The site on this DUF4595 domain-containing protein from Bacteroides posed a mixed chemical problem. It combined a largely hydrophobic helical stretch, tipped with lysines, with strands and loops bearing aromatic and acidic side chains. The binder, a 65-residue minibinder of two helices joined by a loop, had to cover nonpolar surface while accommodating charges of both signs. All structures and effects on binding were computed estimates, and none was measured.

Target sequence: MNKKFFIAMLAFALFGMTNVMANTSKDEVVEVSSTNKVTATEYYLEAAGQSGSGLFYSIEFLDSSQRKLKIVTKRGGHVEINCHGHGIVPDDRLFYTADSWTGEIITDEINTEAFTISTSYNEGTSSSTIKYETRYYYIRER

Starting binder: SEEALEEALLTLFQLITPLLREIEEGDDEELDDEDKEEVRSLYPRASRMYNELRRRRARRERAQQ

Folding the sequences together gives this model.
């Protein structure tokens, strides 16, 4: 298969998905969620492993009462979060691109007990200059 | 269905990721710089759509409590 044709197919597929989403979003009702009080459970990250280094500048909860992260990494960097649960909760995946000016990401909620977070960056112009970093965390309650 | 759309986007990530890796490793001989940049643009576009669908699913699940 010609790579140029393949890329065009992927772009068309993505475009078609955009149109489907636009149709379904017309029926969405926006509700104001109740605010959580500060007396709620507080969370912290427990590091459980790491491969690579130097690409994630910070990984912290945006607010210790929420299960959302604020991540700082290379500007425009691609980040994948794989959510790992126990029992019957299915695994989930979150995909982000860091802000092109600040390198920042604010994630959706991570509702599993564990996750891995991965990124890569090419420091040069060849495949041998690509660096990878993966970190493994548990989300714990205080 | 939005669930089918989520699965389609996961499949799309499986196709984009090795292509993007091949481009960044310098192993690609077919694509010019414009095509490479188009591939690079696919990832953030797909990620925004997927994460929005995920947020919609989370809202639906909370509404069913």
């Amino acid at each position: 298969m010609n790579k140029k044709f393949f890329i065009a197919m992927l772009a068309f597929a993505l475009f078609g998905m955009t149109n489907v989403m636009a149709n379904t979003s017309k029926d969405e009702v926006v509700e104001v969620s109740s605010t959580n009080k500060v007396t709620a459970t507080e969370y912290y990250l427990e590091a459980a492993g790491q491969s690579g280094s130097g690409l994630f500048y910070s990984i912290e909860f945006l607010d210790s009462s929420q299960r959302k992260l604020k991540i700082v990494t290379k500007r425009g960097g691609h980040v994948e979060i794989n959510c790992h649960g126990h029992g019957i909760v299915p695994d989930d995946r979150l995909f982000y691109t860091a802000d092109s000016w600040t390198g920042e990401i604010i994630t959706d909620e991570i509702n599993t007990e564990a996750f891995t977070i991965s990124t890569s960056y090419n420091e040069g112009t060849s495949s041998s200059t690509i660096k990878y970093e993966t970190r493994y965390y548990y989300i714990r309650e205080r | 269905s939005e669930e089918a759309l989520e699965e389609a986007l996961l499949t799309l990530f499986q196709l984009i990721t090795p292509l993007l890796r091949e481009i960044e490793e310098g192993d690609d001989e077919e694509l010019d710089d414009e095509d490479k940049e188009e591939v690079r643009s696919l990832y953030p576009r797909a990620s925004r759509m997927y994460n929005e669908l995920r947020r919609r699913r989370a809202r639906r699940e909370r509404a069913q409590q």

Each variant was made from, and compared with, the best design so far, called the parent. Replacements always refer to the binder.

## Variant 1: I16F

With I16F, the binder appeared in the prediction to bind less tightly than the parent, the starting design. Ile16, in the first helix, had only grazed target Leu10, and the variant could not be placed reliably on the target. The rigid aromatic ring may have been too bulky for this position.

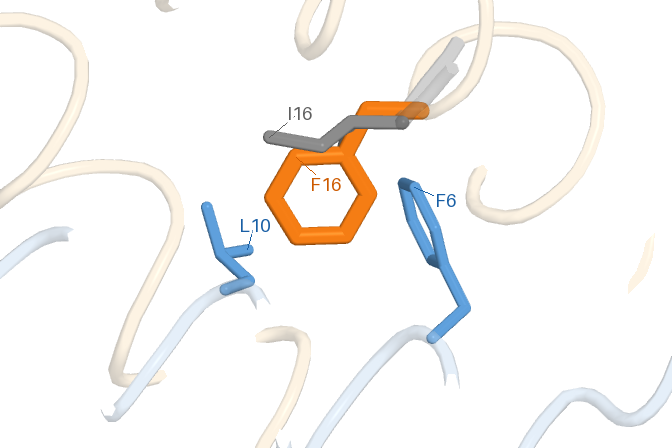
I16F near target Phe6 and Leu10, with the old side chain in gray, the new one in orange and target residues in blue. Here and below, any dashes link polar atoms that lie close in one sampled model; some don't hold up in repeat predictions, and the text doesn't count them.

## Variant 2: L5Q+L12K+Y43A

The binder with L5Q+L12K+Y43A was expected to bind less avidly than the parent. Leu5 had rested against target Met17, Val20 and Met21, Leu12 against target Leu10 and Leu14, and Tyr43 against target His78 and Phe95. No dependable pose emerged. The replacements all removed nonpolar surface, a plausible cause, although their effects could not be separated.

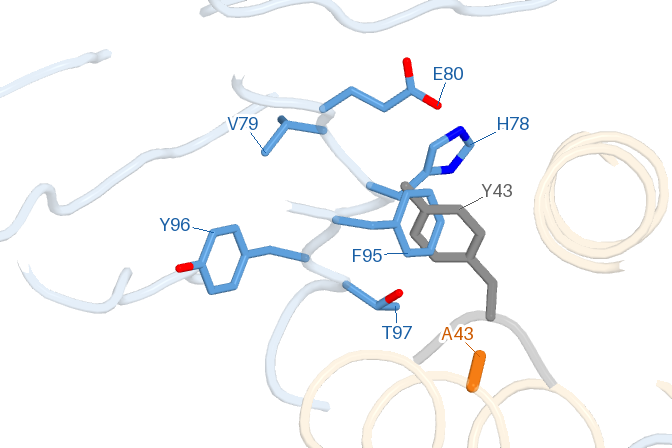
Y43A with target His78, Phe95 and neighboring residues.

## Variant 3: L9M

L9M was predicted to reduce binding. Leu9, in the first helix, had lain against target Met17. Methionine kept the hydrophobic character but was longer and more flexible. The variant's placement was too uncertain for new contacts to be assigned.

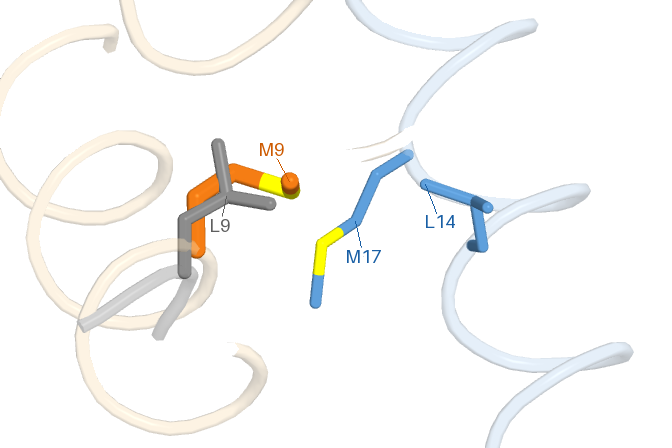
L9M beside target Leu14 and Met17.

## Variant 4: Q14E+L42M

With Q14E+L42M, predicted binding went up. Gln14 had lacked a consistent partner, whereas Glu14 formed a salt bridge with target Arg93. In the second helix, Met42 kept the contacts of Leu42 with target Leu10 and Ala11 and also reached target Leu14, while binder Glu38 drew away from target Ile7. Either the charge pair or the wider hydrophobic coverage could have been responsible. This variant became the parent.

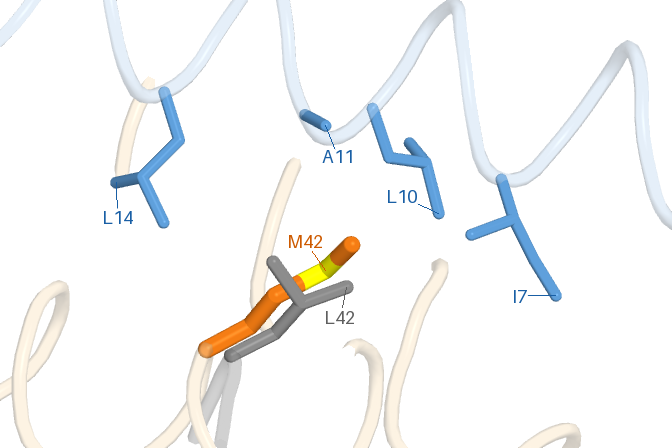
L42M among target Ile7, Leu10, Ala11 and Leu14.

## Variant 5: A8M+N51V

In the A8M+N51V variant, the modelled interaction was greatly weakened. Ala8 had sat against target Met17, and Asn51 had hydrogen-bonded to the backbone of target Phe95. No reliable complex was obtained. Methionine may have crowded a space suited to alanine, and valine's side chain could not hydrogen-bond, but neither change was tested alone.

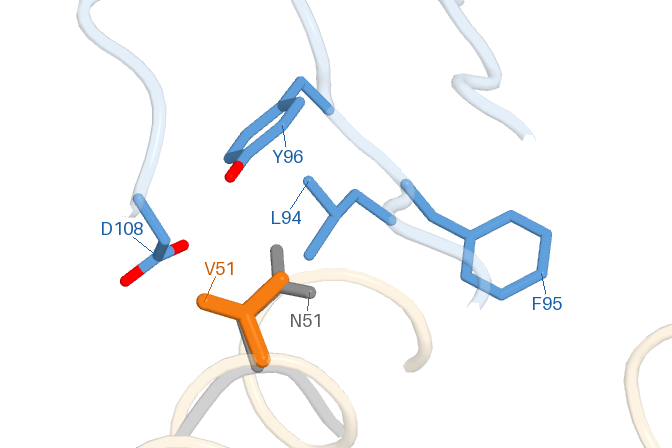
N51V, laid onto the parent's pose, near target Leu94, Phe95, Tyr96 and Asp108.

## Variant 6: A58I

With A58I, the binder appeared to bind more tightly in the prediction. Ala58, late in the second helix, had made no consistent contact, and Ile58 only brushed target Asp92 and Asn111. However, binder Arg54 gained a hydrogen bond to the backbone of target Glu109, and binder Arg62 a salt bridge to that residue, while binder Tyr50 lost its bond to the backbone of target Arg93. The benefit was possibly indirect, through better seating of the helix end against the acidic loop. A58I was carried forward.

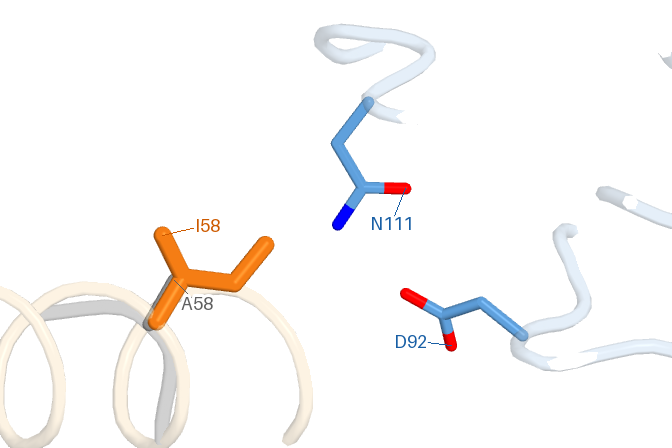
A58I near target Asp92 and Asn111.

## Variant 7: L15A+E38L

The binder with L15A+E38L was expected to bind less avidly than the parent. Leu15 had covered target Phe6 and Leu10, but Ala15 reached only Leu10. Leu38 settled against target Ile7 and Ala11, which Glu38 had merely skimmed, and binder Tyr43 left target Phe95. The added hydrophobic contact apparently did not offset the lost aromatic ones.

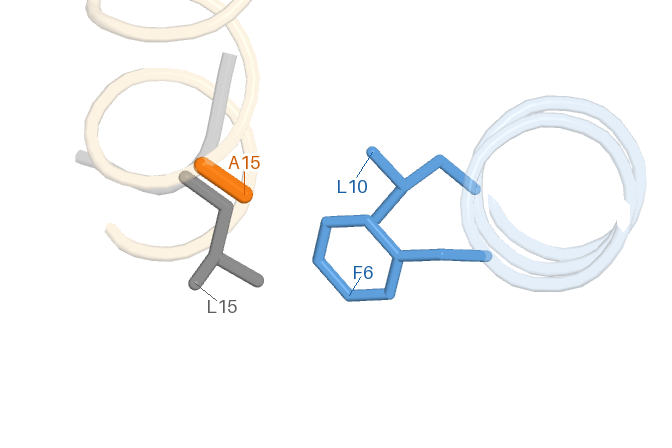
L15A beside target Phe6 and Leu10.

## Variant 8: L9M

L9M, now on the newer parent, was again predicted to reduce binding. Met9 kept the contact with target Met17 and added target Leu14, but binder Tyr43 lost touch with target Phe95. The local contacts did not explain the decline, though both tests favored leucine here.

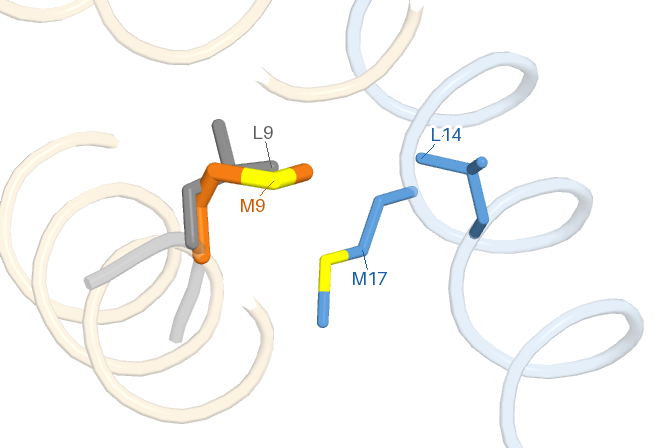
L9M with target Leu14 and Met17.

## Variant 9: E25R+S47G+R57H

With E25R+S47G+R57H, predicted binding went down sharply. Arg25, like Glu25, lay against target Ser127 and Ile130, and it added a main-chain hydrogen bond with Ser127. Gly47 kept only marginal contact with target Phe95, which Ser47 had abutted, and binder Pro44 met target Thr97. His57 lost the salt bridge from Arg57 to target Asp92. That was the clearest chemical loss, although this variant alone could not assign the cause.

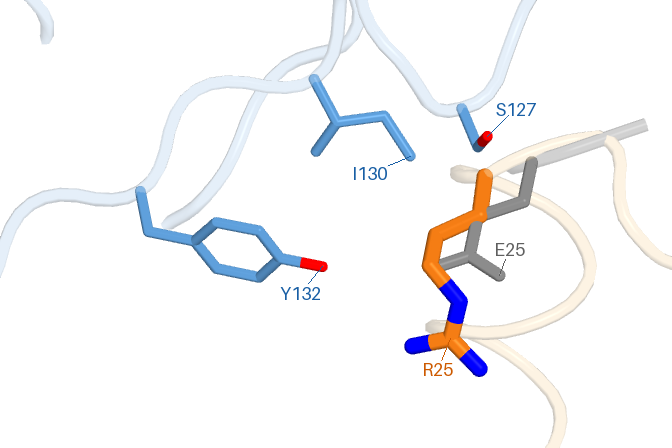
E25R near target Ser127, Ile130 and Tyr132.

## Variant 10: L5M+E25R+E38I

In the L5M+E25R+E38I variant, the modelled interaction was much weakened. Met5 retained the partners of Leu5, target Met17, Val20 and Met21. Arg25 kept target Ile130 but not Ser127, and Ile38 only grazed target Ile7. Elsewhere, binder Ala8 parted from target Met17 and binder Tyr43 from target Phe95. The charge reversal at position 25 had now accompanied two large declines, but was never isolated.

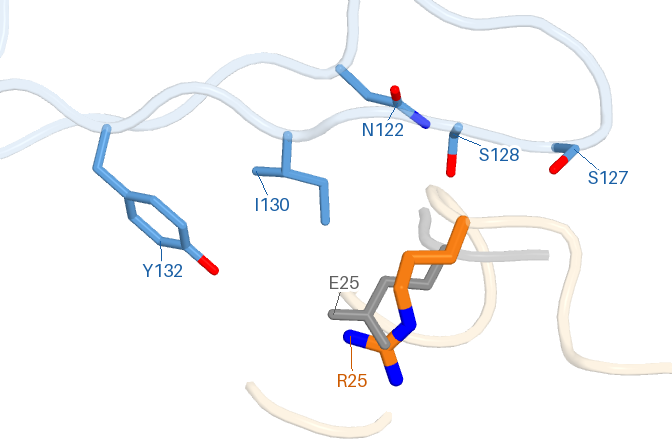
E25R with target Asn122, Ser127, Ser128, Ile130 and Tyr132.

## Variant 11: L20F

With L20F, the binder appeared in the prediction to bind far less tightly. Leu20, in the first helix, had been at the fringe of target His78, and Phe20 made fuller contact with it. That added contact did not account for the outcome. The larger ring may have disturbed the fit of the binder's helices.

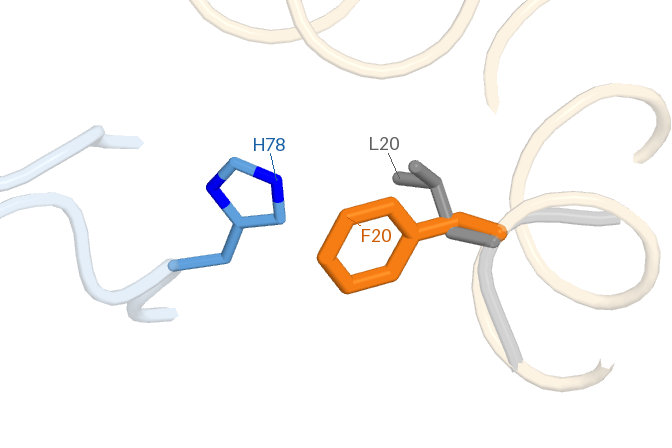
L20F beside target His78.

## Variant 12: L20F+R59M

The binder with L20F+R59M was expected to bind far less avidly than the parent. It adopted a different pose, in which Phe20 met target Tyr57 instead of His78. Arg59 had lightly touched target Val29 and Glu31, whereas Met59 had no consistent partner. L20F had been very unfavorable alone, so little could be inferred about R59M.

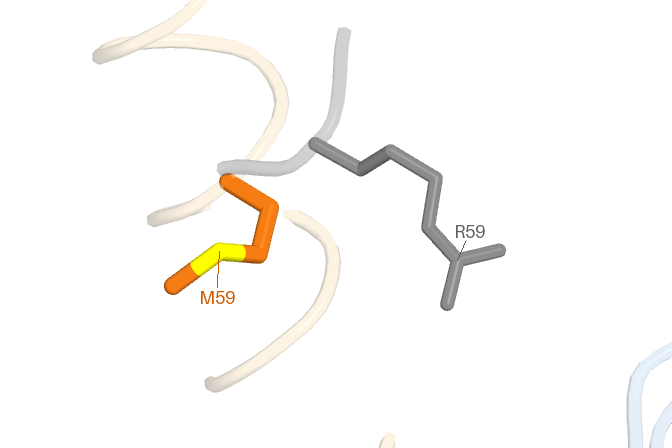
R59M, with the old binder laid onto the new pose and no target residue close enough to be drawn.

## Variant 13: R57H

R57H was predicted to reduce binding severely. Shorter and mostly uncharged, histidine did not maintain the salt bridge from Arg57 to target Asp92. Binder Arg54 also lost close packing with Asp92 and its hydrogen bond to target Glu109, and binder Glu52 approached the like-charged target Glu28. Binder Leu12 displaced Ala8 as a partner of target Met17. Arg57 therefore seemed to anchor this end of the helix, and its loss could have sufficed to explain variant 9.

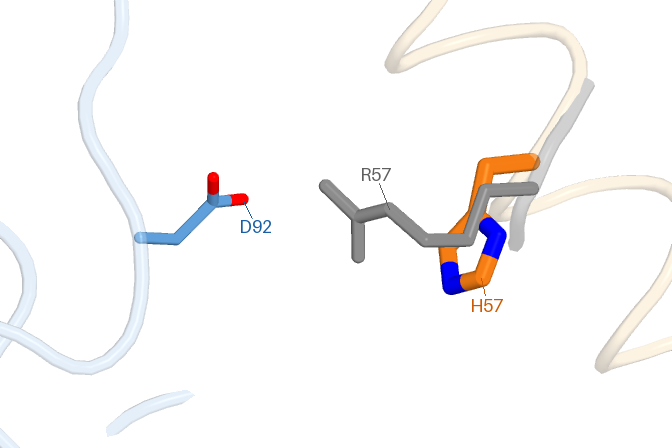
R57H near target Asp92.

## Variant 14: L5V+L53I

With L5V+L53I, predicted binding fell steeply. Val5 kept target Met17 and Val20 but no longer reached Met21, which Ile53 contacted as Leu53 had. Binder Glu2 gained a hydrogen bond to target Thr24, and binder Tyr43 left target Phe95. Both new residues were beta-branched and less suited to helices than leucine, which may have compounded the shorter reach.

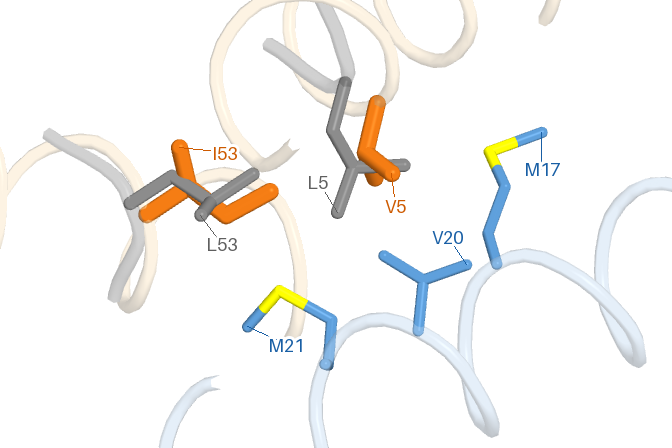
L5V and L53I with target Met17, Val20 and Met21.

## Variant 15: D35E+S47G

In the D35E+S47G variant, the modelled interaction was strengthened. Glu35, early in the second helix, kept the salt bridge from Asp35 to target Lys4 and, being longer, also lay along that lysine. Gly47 had less contact with target Phe95 than Ser47 had. Binder Leu19 gained contact with target Lys3, and binder Asn51 with target Leu94. The longer acid offered a plausible explanation, but was not tested separately. Both replacements entered the parent.

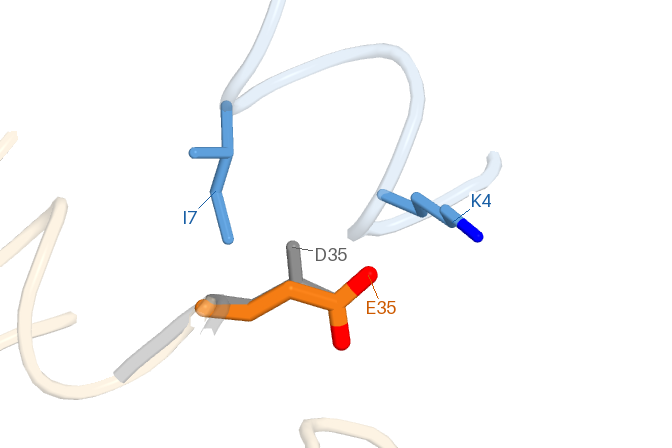
D35E near target Lys4 and Ile7.

## Variant 16: F13N+G47W

With F13N+G47W, the binder appeared in the prediction to bind much less tightly. Phe13 had rested on target Phe95, with Gly47 just at the edge of the same ring. The variant had no trustworthy pose. Asparagine may have been too short to cover the ring, or tryptophan too large for a space previously occupied by serine or glycine.

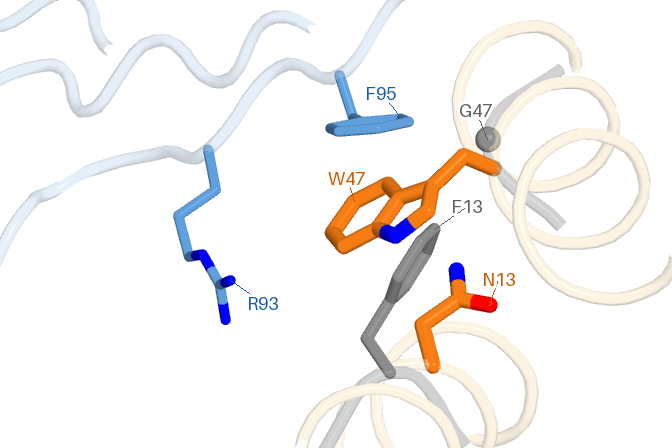
G47W and F13N near target Arg93 and Phe95.

## Variant 17: F13H+Y43K

The binder with F13H+Y43K was expected to bind about as avidly as the parent. His13 preserved the contact with target Phe95. Lys43 kept target His78 but lost the contact of Tyr43 with Phe95 and its hydrogen bond to the backbone of target Val79. Binder Leu12, Leu31 and Pro44 gained contacts with target Met17, Lys4 and His78, respectively, while binder Asn51 left target Leu94. Gains and losses may have balanced, and the parent was retained.

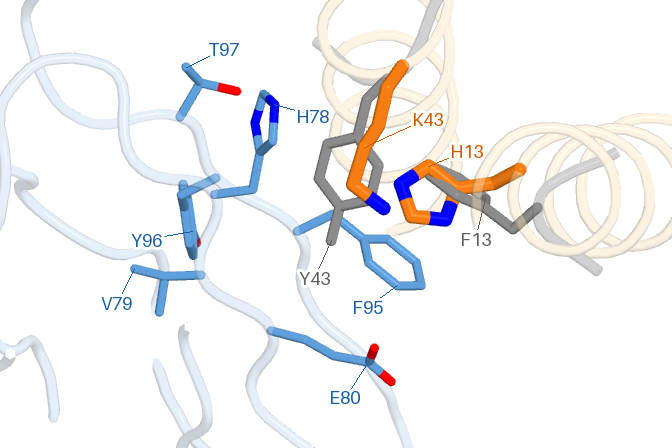
Y43K and F13H with target His78, Val79, Phe95 and neighboring residues.

## Variant 18: D28E+E30A+R40K

D28E+E30A+R40K was predicted to leave binding essentially unchanged. In the binder's loop, Glu28 kept the salt bridge from Asp28 to target Lys3 and lay closer against it, while Ala30 gave up the contact of Glu30 with that lysine. Lys40, like Arg40, only skimmed target His78. Binder Glu24 and Arg56 gained hydrogen bonds to target Asn122 and Ser25, respectively, and binder Leu19 left Lys3. The preserved charge pair may explain the tolerance. These replacements were not kept.

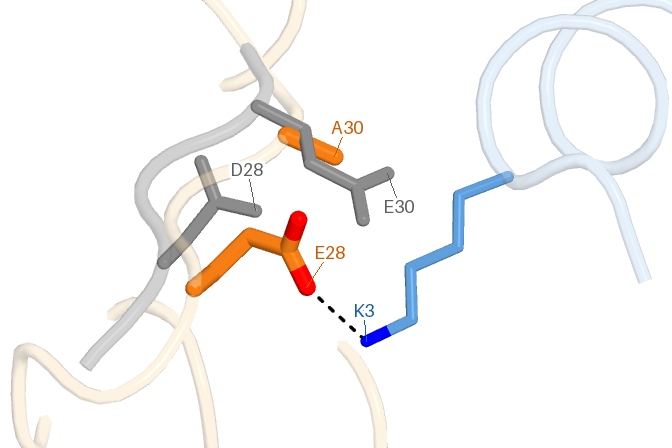
E30A and D28E beside target Lys3.

## Variant 19: F13R+E38D+A46S

With F13R+E38D+A46S, predicted binding went up. Arg13 lay against target Phe95 as Phe13 had, possibly allowing a cation–π interaction. Asp38 lost the faint contacts of Glu38 with target Ile7 and Ala11, and Ser46, like Ala46, grazed target Leu14. Binder Arg45 and Arg56 gained hydrogen bonds to target Thr18 and the Met21 backbone, respectively, and binder Tyr50 met target Arg93. The salt bridge from binder Glu14 to Arg93 disappeared, as did the contacts of binder Leu19 with target Ile7 and binder Tyr43 with target Val79. No single replacement could be credited, and all were kept.

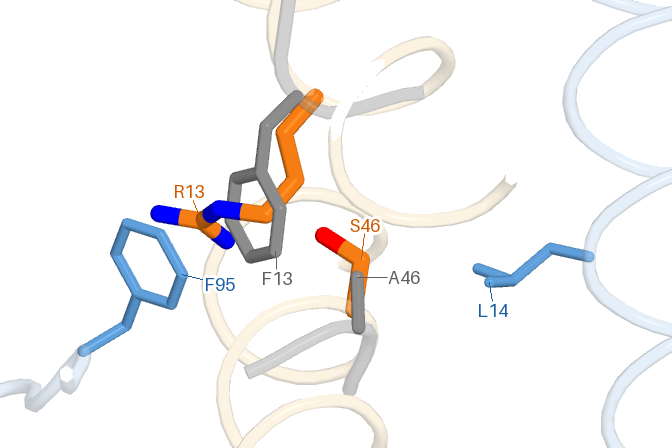
F13R and A46S with target Leu14 and Phe95.

## Final design and site preferences

The best design carried F13R+Q14E+D35E+E38D+L42M+A46S+S47G+A58I. It was predicted to bind far better than the starting binder, with a confidently modelled interface.

Final binder: SEEALEEALLTLRELITPLLREIEEGDDEELDDEEKEDVRSMYPRSGRMYNELRRRRIRRERAQQ

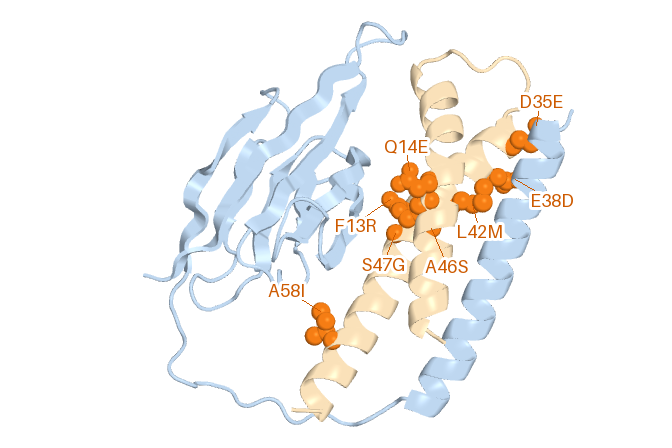
The final complex, with the target in pale blue, the binder in pale orange and side chains differing from the start as orange spheres.

The predictions favored aliphatic side chains along the target's helical stretch from Phe6 to Met21, supplied by binder leucines 5, 9, 12, 15, 19 and 53 and methionines 42 and 49. Around target Phe95, they favored binder Leu10 and Tyr50, a hydrogen-bonding Asn51 and a small residue at position 47. Position 13 accommodated phenylalanine, histidine or arginine, each with a flat group able to lie against the ring.

Complementary charges flanked this core. Acids at binder positions 22, 28 and 35 paired with target Lys3 and Lys4, while arginines at 54, 55, 57 and 62 met target Asp92, Asp108 and Glu109. Single replacements gave the firmest support to Arg57 and to isoleucine over alanine at position 58.

The predictions disfavored phenylalanine at binder positions 16 and 20, methionine at 9 and histidine at 57. Evidence from combined replacements also argued, less firmly, against shortening the leucines facing the target helix, placing arginine at 25, tryptophan at 47 or valine at 51. Added contact at the replaced position did not by itself ensure better predicted binding.